# Tuning a minibinder against a CYTH domain protein

The target is a CYTH domain-containing protein from Streptosporangiaceae. The site is mostly helical, mixing hydrophobic and charged side chains.

Target sequence: MIVTYTPQGGTEETWDYKQADLTSAEAELVEDATGLTIDEFEVDLMKGRVKCKRALLWLHMRKEHPNLRFSEVDFKVGDLKTEFDREEKRELRERLEKSGLSGPQLEMALKLLADDEPDEPKPVKSPKKDSGATDA

Starting binder, 94 residues: GVEKKLESFIKAFLQFLKFEGRYIDGDEEFEDDEISKKLAELYAKMLEFMDEDVFEKKYSSGDENDGKVEKAENFVDDQMDELLELIKKKKKKQ

Structure prediction before any mutation:
Amino acid sequence: MIVTYTPQGGTEETWDYKQADLTSAEAELVEDATGLTIDEFEVDLMKGRVKCKRALLWLHMRKEHPNLRFSEVDFKVGDLKTEFDREEKRELRERLEKSGLSGPQLEMALKLLADDEPDEPKPVKSPKKDSGATDA
Amino acid sequence: GVEKKLESFIKAFLQFLKFEGRYIDGDEEFEDDEISKKLAELYAKMLEFMDEDVFEKKYSSGDENDGKVEKAENFVDDQMDELLELIKKKKKKQ
């Protein structure tokens, strides 16, 4: 999962969140703060639950601020966005071939899973994700 | 617009597909079809959505289409809540 945080007046940050890369301590921090198991946390993230977005941002910020409390993290909800990462997109394209989806539905799903290489006219062009120096 | 609502359906379908892979690739914790059944229901609903073009109506009669849009969004939310319940059940049986 690619997380993009654009604070007002600050620099946009982009990082990759992978459940498999969590340490046990990090997983417990998220579970304690949200009251969710890690898998429940991921589903509620998909639904856009604010508490889960806060936990994502908090977990990231703790890398430089280990004593940061969950309650001290405040942000505008619209400033934090999530996307499928490159590995997730590749895996989903493979499963999509077996899913029985066809026609215009398949075309739109493949468009959402498109690789972010050179034809990346999206806002990530401002080298948020190695897309170059200029926005399209 | 219709494109954004359809995009939400497809994102939900892709998230279910992701979780199907996580739970099935291991030990078939979902016996044969619980998540696959929900994927089929999501797909069927998505087909209704795209075929009818309810959000890109060329004429005004919005009330009945608004109800259909709301039912589709509620269906996606309900499927996500059922995914949560499936996850809770599997965790309890561990």
């Amino acid at each position: 999962m690619i997380v993009t945080y654009t604070p007002q007046g600050g620099t946009e940050e982009t990082w990759d969140y992978k459940q498999a890369d969590l340490t046990s301590a990090e997983a417990e921090l998220v579970e304690d703060a949200t009251g969710l198991t890690i898998d429940e946390f991921e589903v509620d993230l998909m639904k856009g639950r604010v508490k889960c977005k806060r936990a994502l941002l908090w977990l990231h910020m703790r890398k430089e601020h280990p004593n940061l409390r969950f309650s001290e993290v405040d942000f505008k909800v619209g400033d934090l966005k999530t996307e499928f990462d490159r590995e997730e997109k590749r895996e989903l394209r493979e499963r999509l071939e077996k899913s029985g989806l066809s026609g215009p539905q398949l075309e739109m799903a493949l468009k959402l899973l498109a690789d972010d290489e050179p034809d990346e006219p999206k806002p990530v062009k401002s080298p948020k994700k190695d897309s170059g120096a200029t926005d399209a | 617009g219709v494109e954004k609502k359809l995009e939400s359906f497809i994102k939900a379908f892709l998230q279910f597909l992701k979780f199907e892979g996580r739970y099935i690739d291991g030990d078939e914790e979902f016996e044969d079809d619980e998540i696959s059944k929900k994927l089929a229901e999501l797909y069927a609903k998505m087909l209704e959505f795209m075929d009818e073009d309810v959000f890109e109506k060329k004429y005004s009669s919005g009330d009945e289409n608004d109800g259909k849009v709301e039912k589709a969004e509620n269906f996606v939310d309900d499927q996500m809540d059922e995914l949560l319940e499936l996850i809770k059940k599997k965790k309890k049986k561990q």

All structures and binding changes here come from computer prediction, not measurement. Each mutant is made from, and compared with, the incumbent, the best design so far.

## p.Gly21Tyr

Problem: Binder Gly21, in helix 1, grazes target Arg95. Is tyrosine harmful or helpful here?

Solution: Neither; the prediction is roughly neutral, and the incumbent stays. Tyrosine also just grazes Arg95, whose salt bridge passes from binder Asp25 to Glu20. The ring apparently adds little.

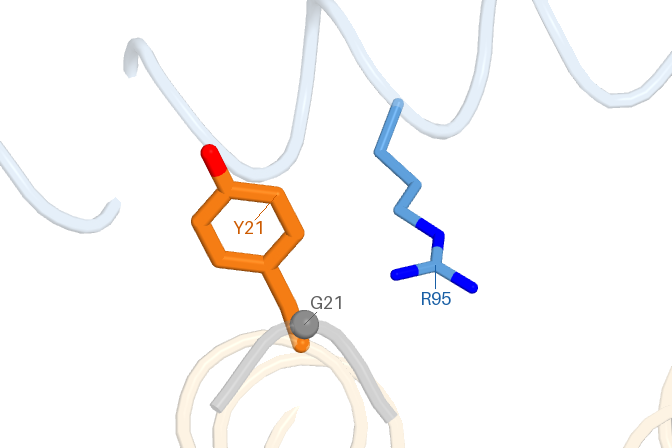
p.Gly21Tyr beside target Arg95, with the old side chain gray, the new one orange and target residues blue. Here and below, any dashes link polar atoms that lie close in one sampled model; the discussion ignores those that don't recur across predictions.

## p.Leu6Phe + p.Leu14Phe + p.Leu83Gln + p.Lys91Leu

Problem: Binder Leu6 touches target Met108, Leu14 touches Phe84 and Leu113, Leu83 touches Val43, and Lys91 pairs with Asp39. Do these changes compromise binding?

Solution: Yes, predicted binding suffers, with no reliable placement of the binder. Crowding by the rings, reduced hydrophobic contact or the missing charge could each contribute.

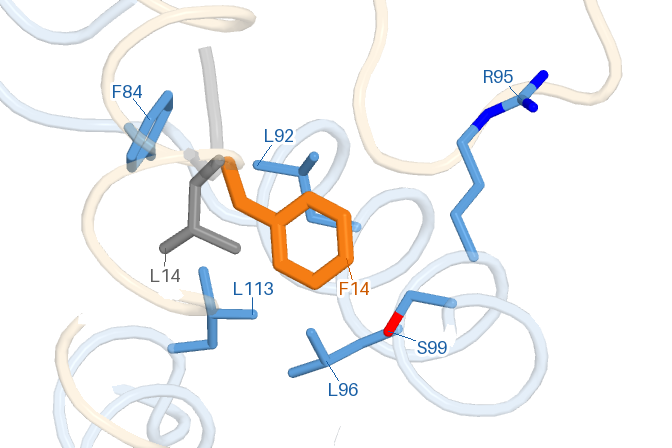
p.Leu14Phe with target Phe84, Leu92, Leu96 and Leu113.

## p.Phe19Gly

Problem: Binder Phe19, in helix 1, rests against target Val43. Would glycine help or hurt?

Solution: Hurt, by prediction, and the binding arrangement becomes uncertain. Glycine removes the ring that covered Val43 and may also loosen the helix.

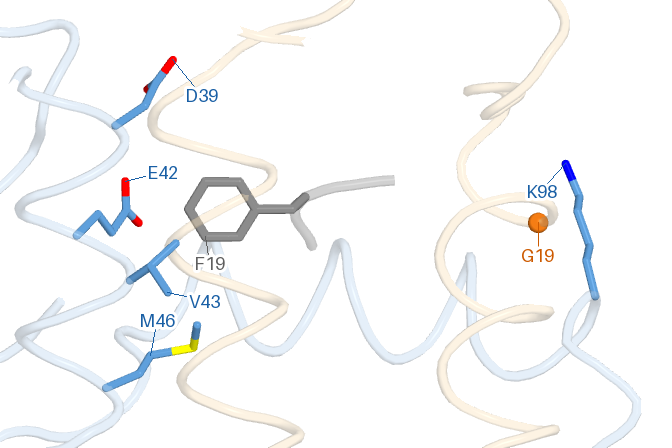
p.Phe19Gly with target Val43 and Met46.

## p.Phe19Glu + p.Leu84Lys

Problem: Binder Phe19 and Leu84 both touch target Val43, and Leu84 also meets Glu40. What consequence do these changes have?

Solution: Predicted binding weakens, and no dependable complex emerges. Surrounding a valine with charges is probably costly, though the two effects cannot be separated.

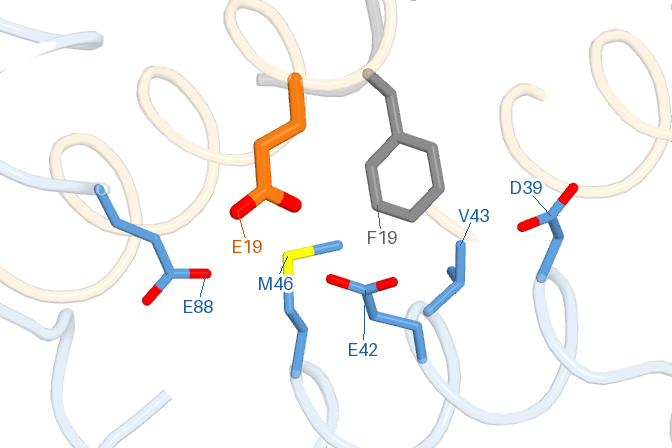
p.Phe19Glu with target Asp39, Glu42 and Val43.

## p.Glu7Gln + p.Leu17Lys + p.Lys18Ala + p.Asp63Glu

Problem: Binder Glu7 touches target Leu112; Leu17 contacts Leu92, Arg95 and Leu96; Lys18 pairs with Glu42 and Glu88. Asp63 has no regular partner. Are these changes harmful or helpful?

Solution: Harmful, the prediction says, leaving the binder's position unsettled. Plausibly, lysine suits the leucines and arginine poorly, while alanine forfeits the salt bridges.

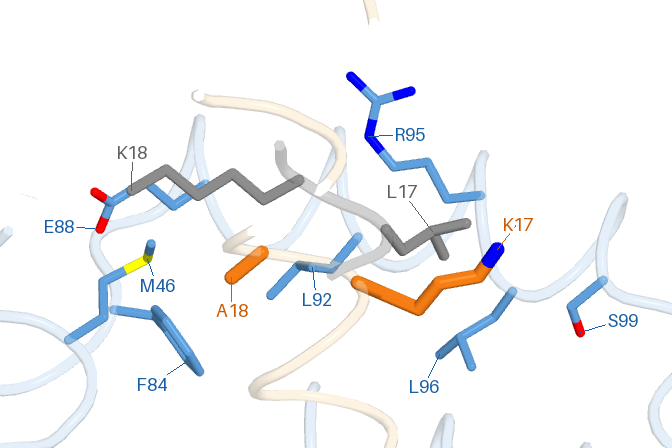
p.Leu17Lys + p.Lys18Ala with target Glu88, Leu92, Arg95 and Leu96.

## p.Tyr43Val

Problem: Binder Tyr43, in helix 2, leans on target Leu101. Does valine compromise binding?

Solution: No, predicted binding is intact, and the incumbent stays. Valine makes no lasting target contact, suggesting that tyrosine's contribution is dispensable.

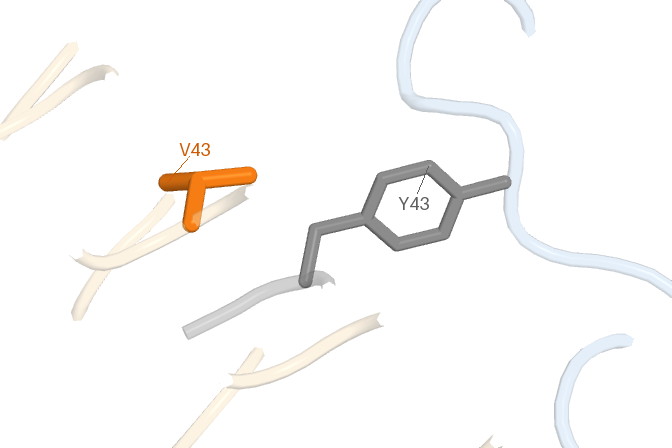
p.Tyr43Val, with no target residue near enough to draw.

## p.Phe19Arg

Problem: Binder Phe19 covers target Val43, near acidic Asp39 and Glu42. Would arginine help or hurt?

Solution: It is predicted to hurt, with no trustworthy docking. Like glycine's result, this suggests the position needs hydrophobic bulk, which a positive charge cannot replace.

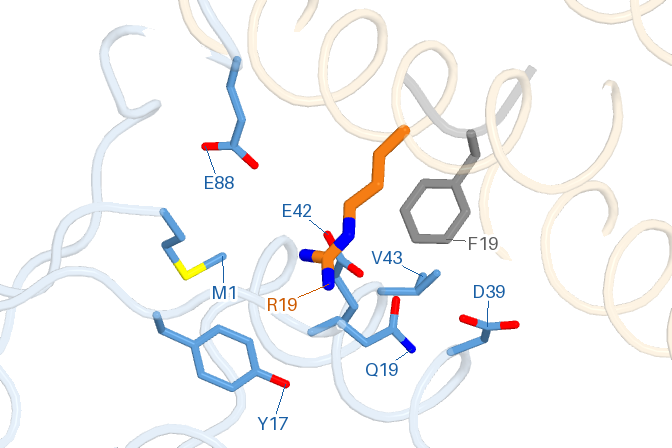
p.Phe19Arg with target Asp39, Glu42 and Val43.

## p.Leu47Phe

Problem: Binder Leu47, in helix 2, only brushes target Gln105. What consequence does phenylalanine have?

Solution: Predicted binding becomes stronger, making this mutant the incumbent. The ring lies against target Ser99, Gly100 and Leu101, probably covering surface that leucine could not reach. Binder Met50 also gains contact with Leu101.

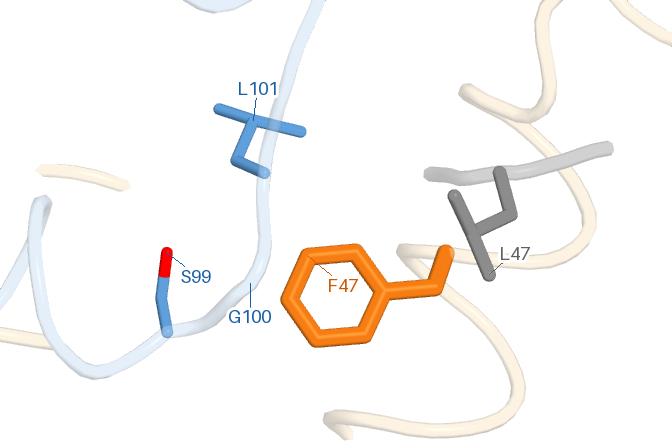
p.Leu47Phe with target Ser99, Gly100 and Leu101.

## p.Glu20Asp + p.Phe47Thr + p.Met80His + p.Lys88Arg

Problem: Binder Glu20 pairs with target Arg95, and Lys88 with Glu40. Phe47 covers Ser99 through Leu101, and Met80 skims Val43. Are these changes harmful or helpful?

Solution: Harmful, as modelled, and the complex is poorly defined. Threonine may be too small to replace the ring, and aspartate may fall short of Arg95, but neither is tested alone.

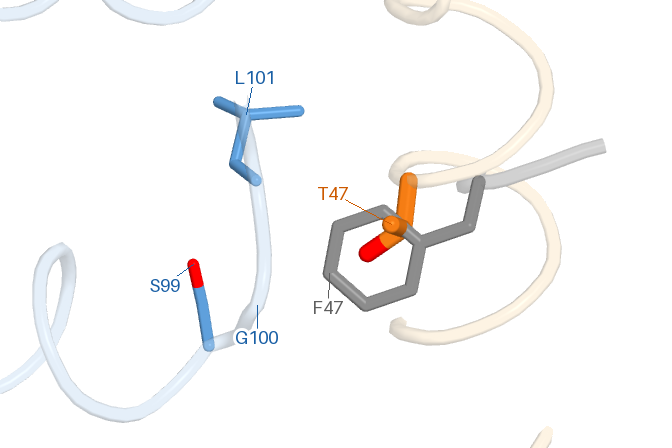
p.Phe47Thr with target Ser99, Gly100 and Leu101.

## p.Leu17Phe + p.Gly21Asp + p.Phe47Trp + p.Asp81Tyr

Problem: Binder Leu17 contacts target Arg95 and Leu96, Gly21 grazes Arg95, Phe47 covers Ser99 through Leu101, and Asp81 pairs with Lys47. Do these changes compromise binding?

Solution: Yes, predicted binding declines. Phe17 adds a backbone hydrogen bond to Arg95, but Asp21 only grazes that residue, Trp47 misses Gly100, and Tyr81 gives up the salt bridge. Binder Lys18 also loses target Glu42. The losses may outweigh the gains.

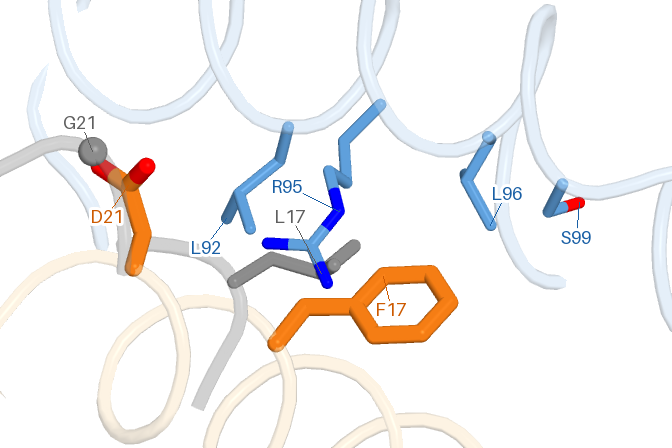
p.Leu17Phe + p.Gly21Asp with target Leu92, Arg95 and Leu96.

## p.Leu17Tyr + p.Phe19Arg + p.Phe47Trp + p.Lys91Pro

Problem: Binder Leu17 meets target Arg95 and Leu96, Phe19 meets Val43, and Phe47 meets Ser99 through Leu101. Lys91 now lacks a steady partner. Would these changes help or hurt?

Solution: Hurt badly, by prediction, with no credible binding arrangement. Arg19 is already unfavorable alone; the larger rings and a proline in helix 4 may compound the damage.

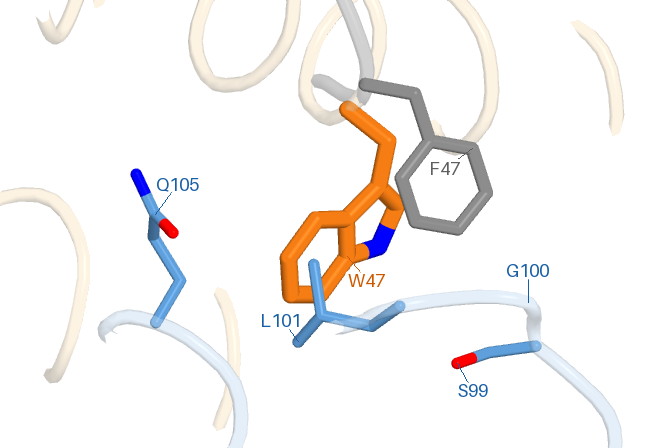
p.Phe47Trp with target Ser99, Gly100, Leu101 and Gln105.

## p.Asp27Asn

Problem: Binder Asp27 sits in a loop without consistent target contact. What consequence does asparagine have?

Solution: Predicted binding strengthens, and this mutant becomes the incumbent. The change removes a negative charge, but Asn27 has no steady partner either, so contacts do not explain the gain.

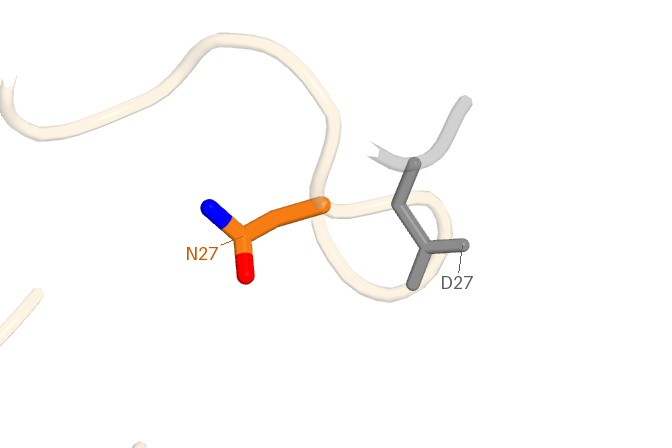
p.Asp27Asn, with no target residue near enough to draw.

## p.Glu7Gln + p.Tyr23Phe

Problem: Binder Glu7 touches target Met108 and Leu112. Tyr23 lies against Asp39 and Val43, hydrogen bonding to the Asp39 backbone. Are these changes harmful or helpful?

Solution: Helpful, the prediction says, giving a new incumbent. Gln7 keeps only Met108; Phe23 keeps both neighbors without the hydrogen bond. Binder Arg22 gains a salt bridge to Asp39. Lower polarity beside hydrophobic residues may help, through either change.

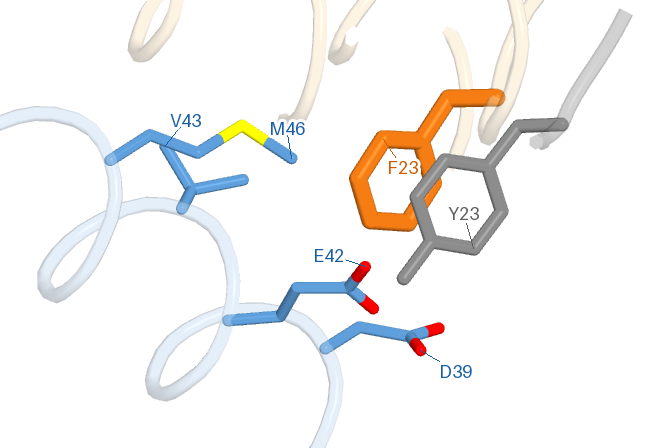
p.Tyr23Phe with target Asp39, Glu42, Val43 and Met46.

## p.Lys18Glu

Problem: Binder Lys18 touches target Met46 and forms a salt bridge with Glu88. Does glutamate compromise binding?

Solution: Yes, predicted binding drops, so the incumbent stays. Glu18 contacts Met46 and Phe84 but brings negative charge close to Glu88, probably turning attraction into repulsion. Binder Gln15 also loses contact with Met46 and Phe84.

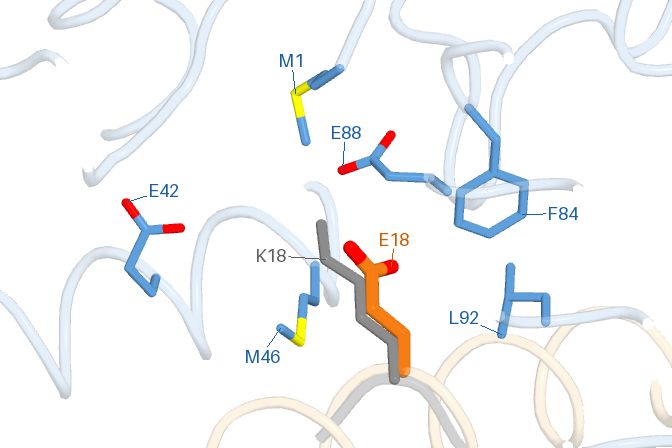
p.Lys18Glu with target Met46, Phe84 and Glu88.

## p.Val2Phe + p.Leu14Ile + p.Gln15Ile + p.Gly21Ile

Problem: Binder Val2 has no steady contact. Leu14 touches target Phe84, Leu96 and Leu113, Gln15 touches Met46 and Phe84, and Gly21 grazes Arg95. Would these changes help or hurt?

Solution: Help, as modelled, and this mutant becomes the incumbent. Ile14 trades Leu113 for Leu92 and Ala109, Ile15 keeps Met46, and Ile21 reaches Glu91 and Leu92. Phe2 remains unengaged. Broader hydrophobic packing is a plausible reason, with credit unassigned.

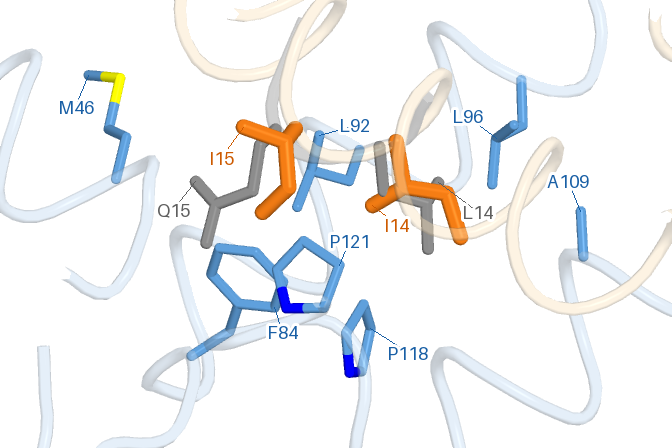
p.Leu14Ile + p.Gln15Ile with target Met46, Phe84, Leu92, Leu96 and Ala109.

## p.Leu6Phe + p.Ile15Met + p.Met50Ile + p.Glu73Phe

Problem: Binder Leu6 touches target Met108, and Ile15 touches Met46. Met50 contacts Leu101 and makes a backbone hydrogen bond with Gln105. Glu73 has no regular partner. What consequence do these changes have?

Solution: Predicted binding weakens, so the incumbent stays. Phe6 adds Gln105, Met15 adds Lys47, and Phe73 finds no partner. Ile50 merely brushes Leu101 and Gln105, while binder Ile10 loses Gln105 and Met108, and Ile14 loses Ala109. Looser packing there may explain the decline.

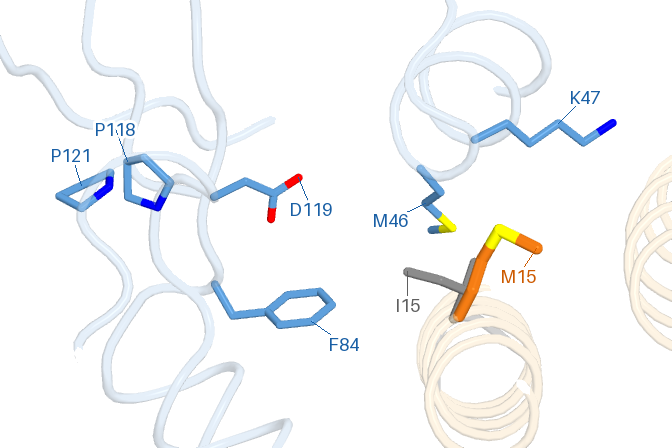
p.Ile15Met with target Met46, Lys47 and Phe84.

## The resulting design

The best design carries p.Val2Phe + p.Glu7Gln + p.Leu14Ile + p.Gln15Ile + p.Gly21Ile + p.Tyr23Phe + p.Asp27Asn + p.Leu47Phe. It is predicted to bind far better than the start, with a confidently modelled interface.

Final sequence: GFEKKLQSFIKAFIIFLKFEIRFIDGNEEFEDDEISKKLAELYAKMFEFMDEDVFEKKYSSGDENDGKVEKAENFVDDQMDELLELIKKKKKKQ

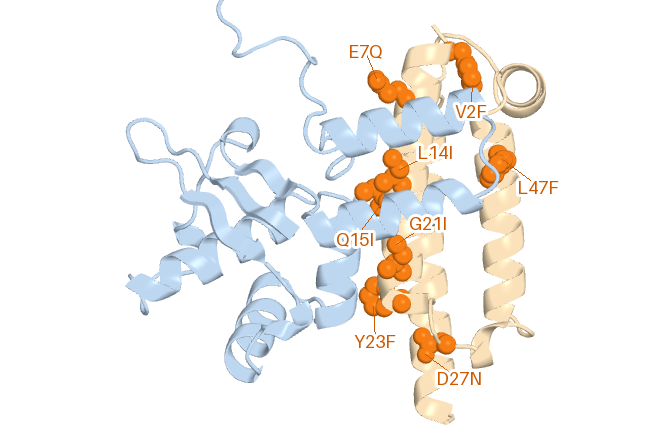
The final complex, with the target pale blue, the binder pale orange and changed side chains as orange spheres.

## What this target wants

The predictions favor a hydrophobic face on binder helix 1. Ile10, Phe13, Ile14, Leu17 and Ile21 cover target Phe84, Leu92, Leu96, Leu101, Met108, Ala109 and Leu112, while Ile15, Phe19 and Phe23 cover Val43 and Met46. From helix 2, Phe47 and Met50 meet the loop at Leu101. Single changes support phenylalanine at binder positions 19 and 47.

Around this core, they favor complementary charges, most clearly binder Lys18 opposite target Glu88. Binder Arg22 also pairs with target Asp39 and Glu42, Glu20 and Asp25 with Arg95, Asp81 with Lys47, and Lys88 with Glu40. Neutral Asn27 is preferred to aspartate, for unclear reasons.

The predictions advise against glycine or charge at binder position 19, and glutamate at 18. Replacing Leu6, Leu17 or Phe47 also looks risky, although that evidence comes only from combined changes.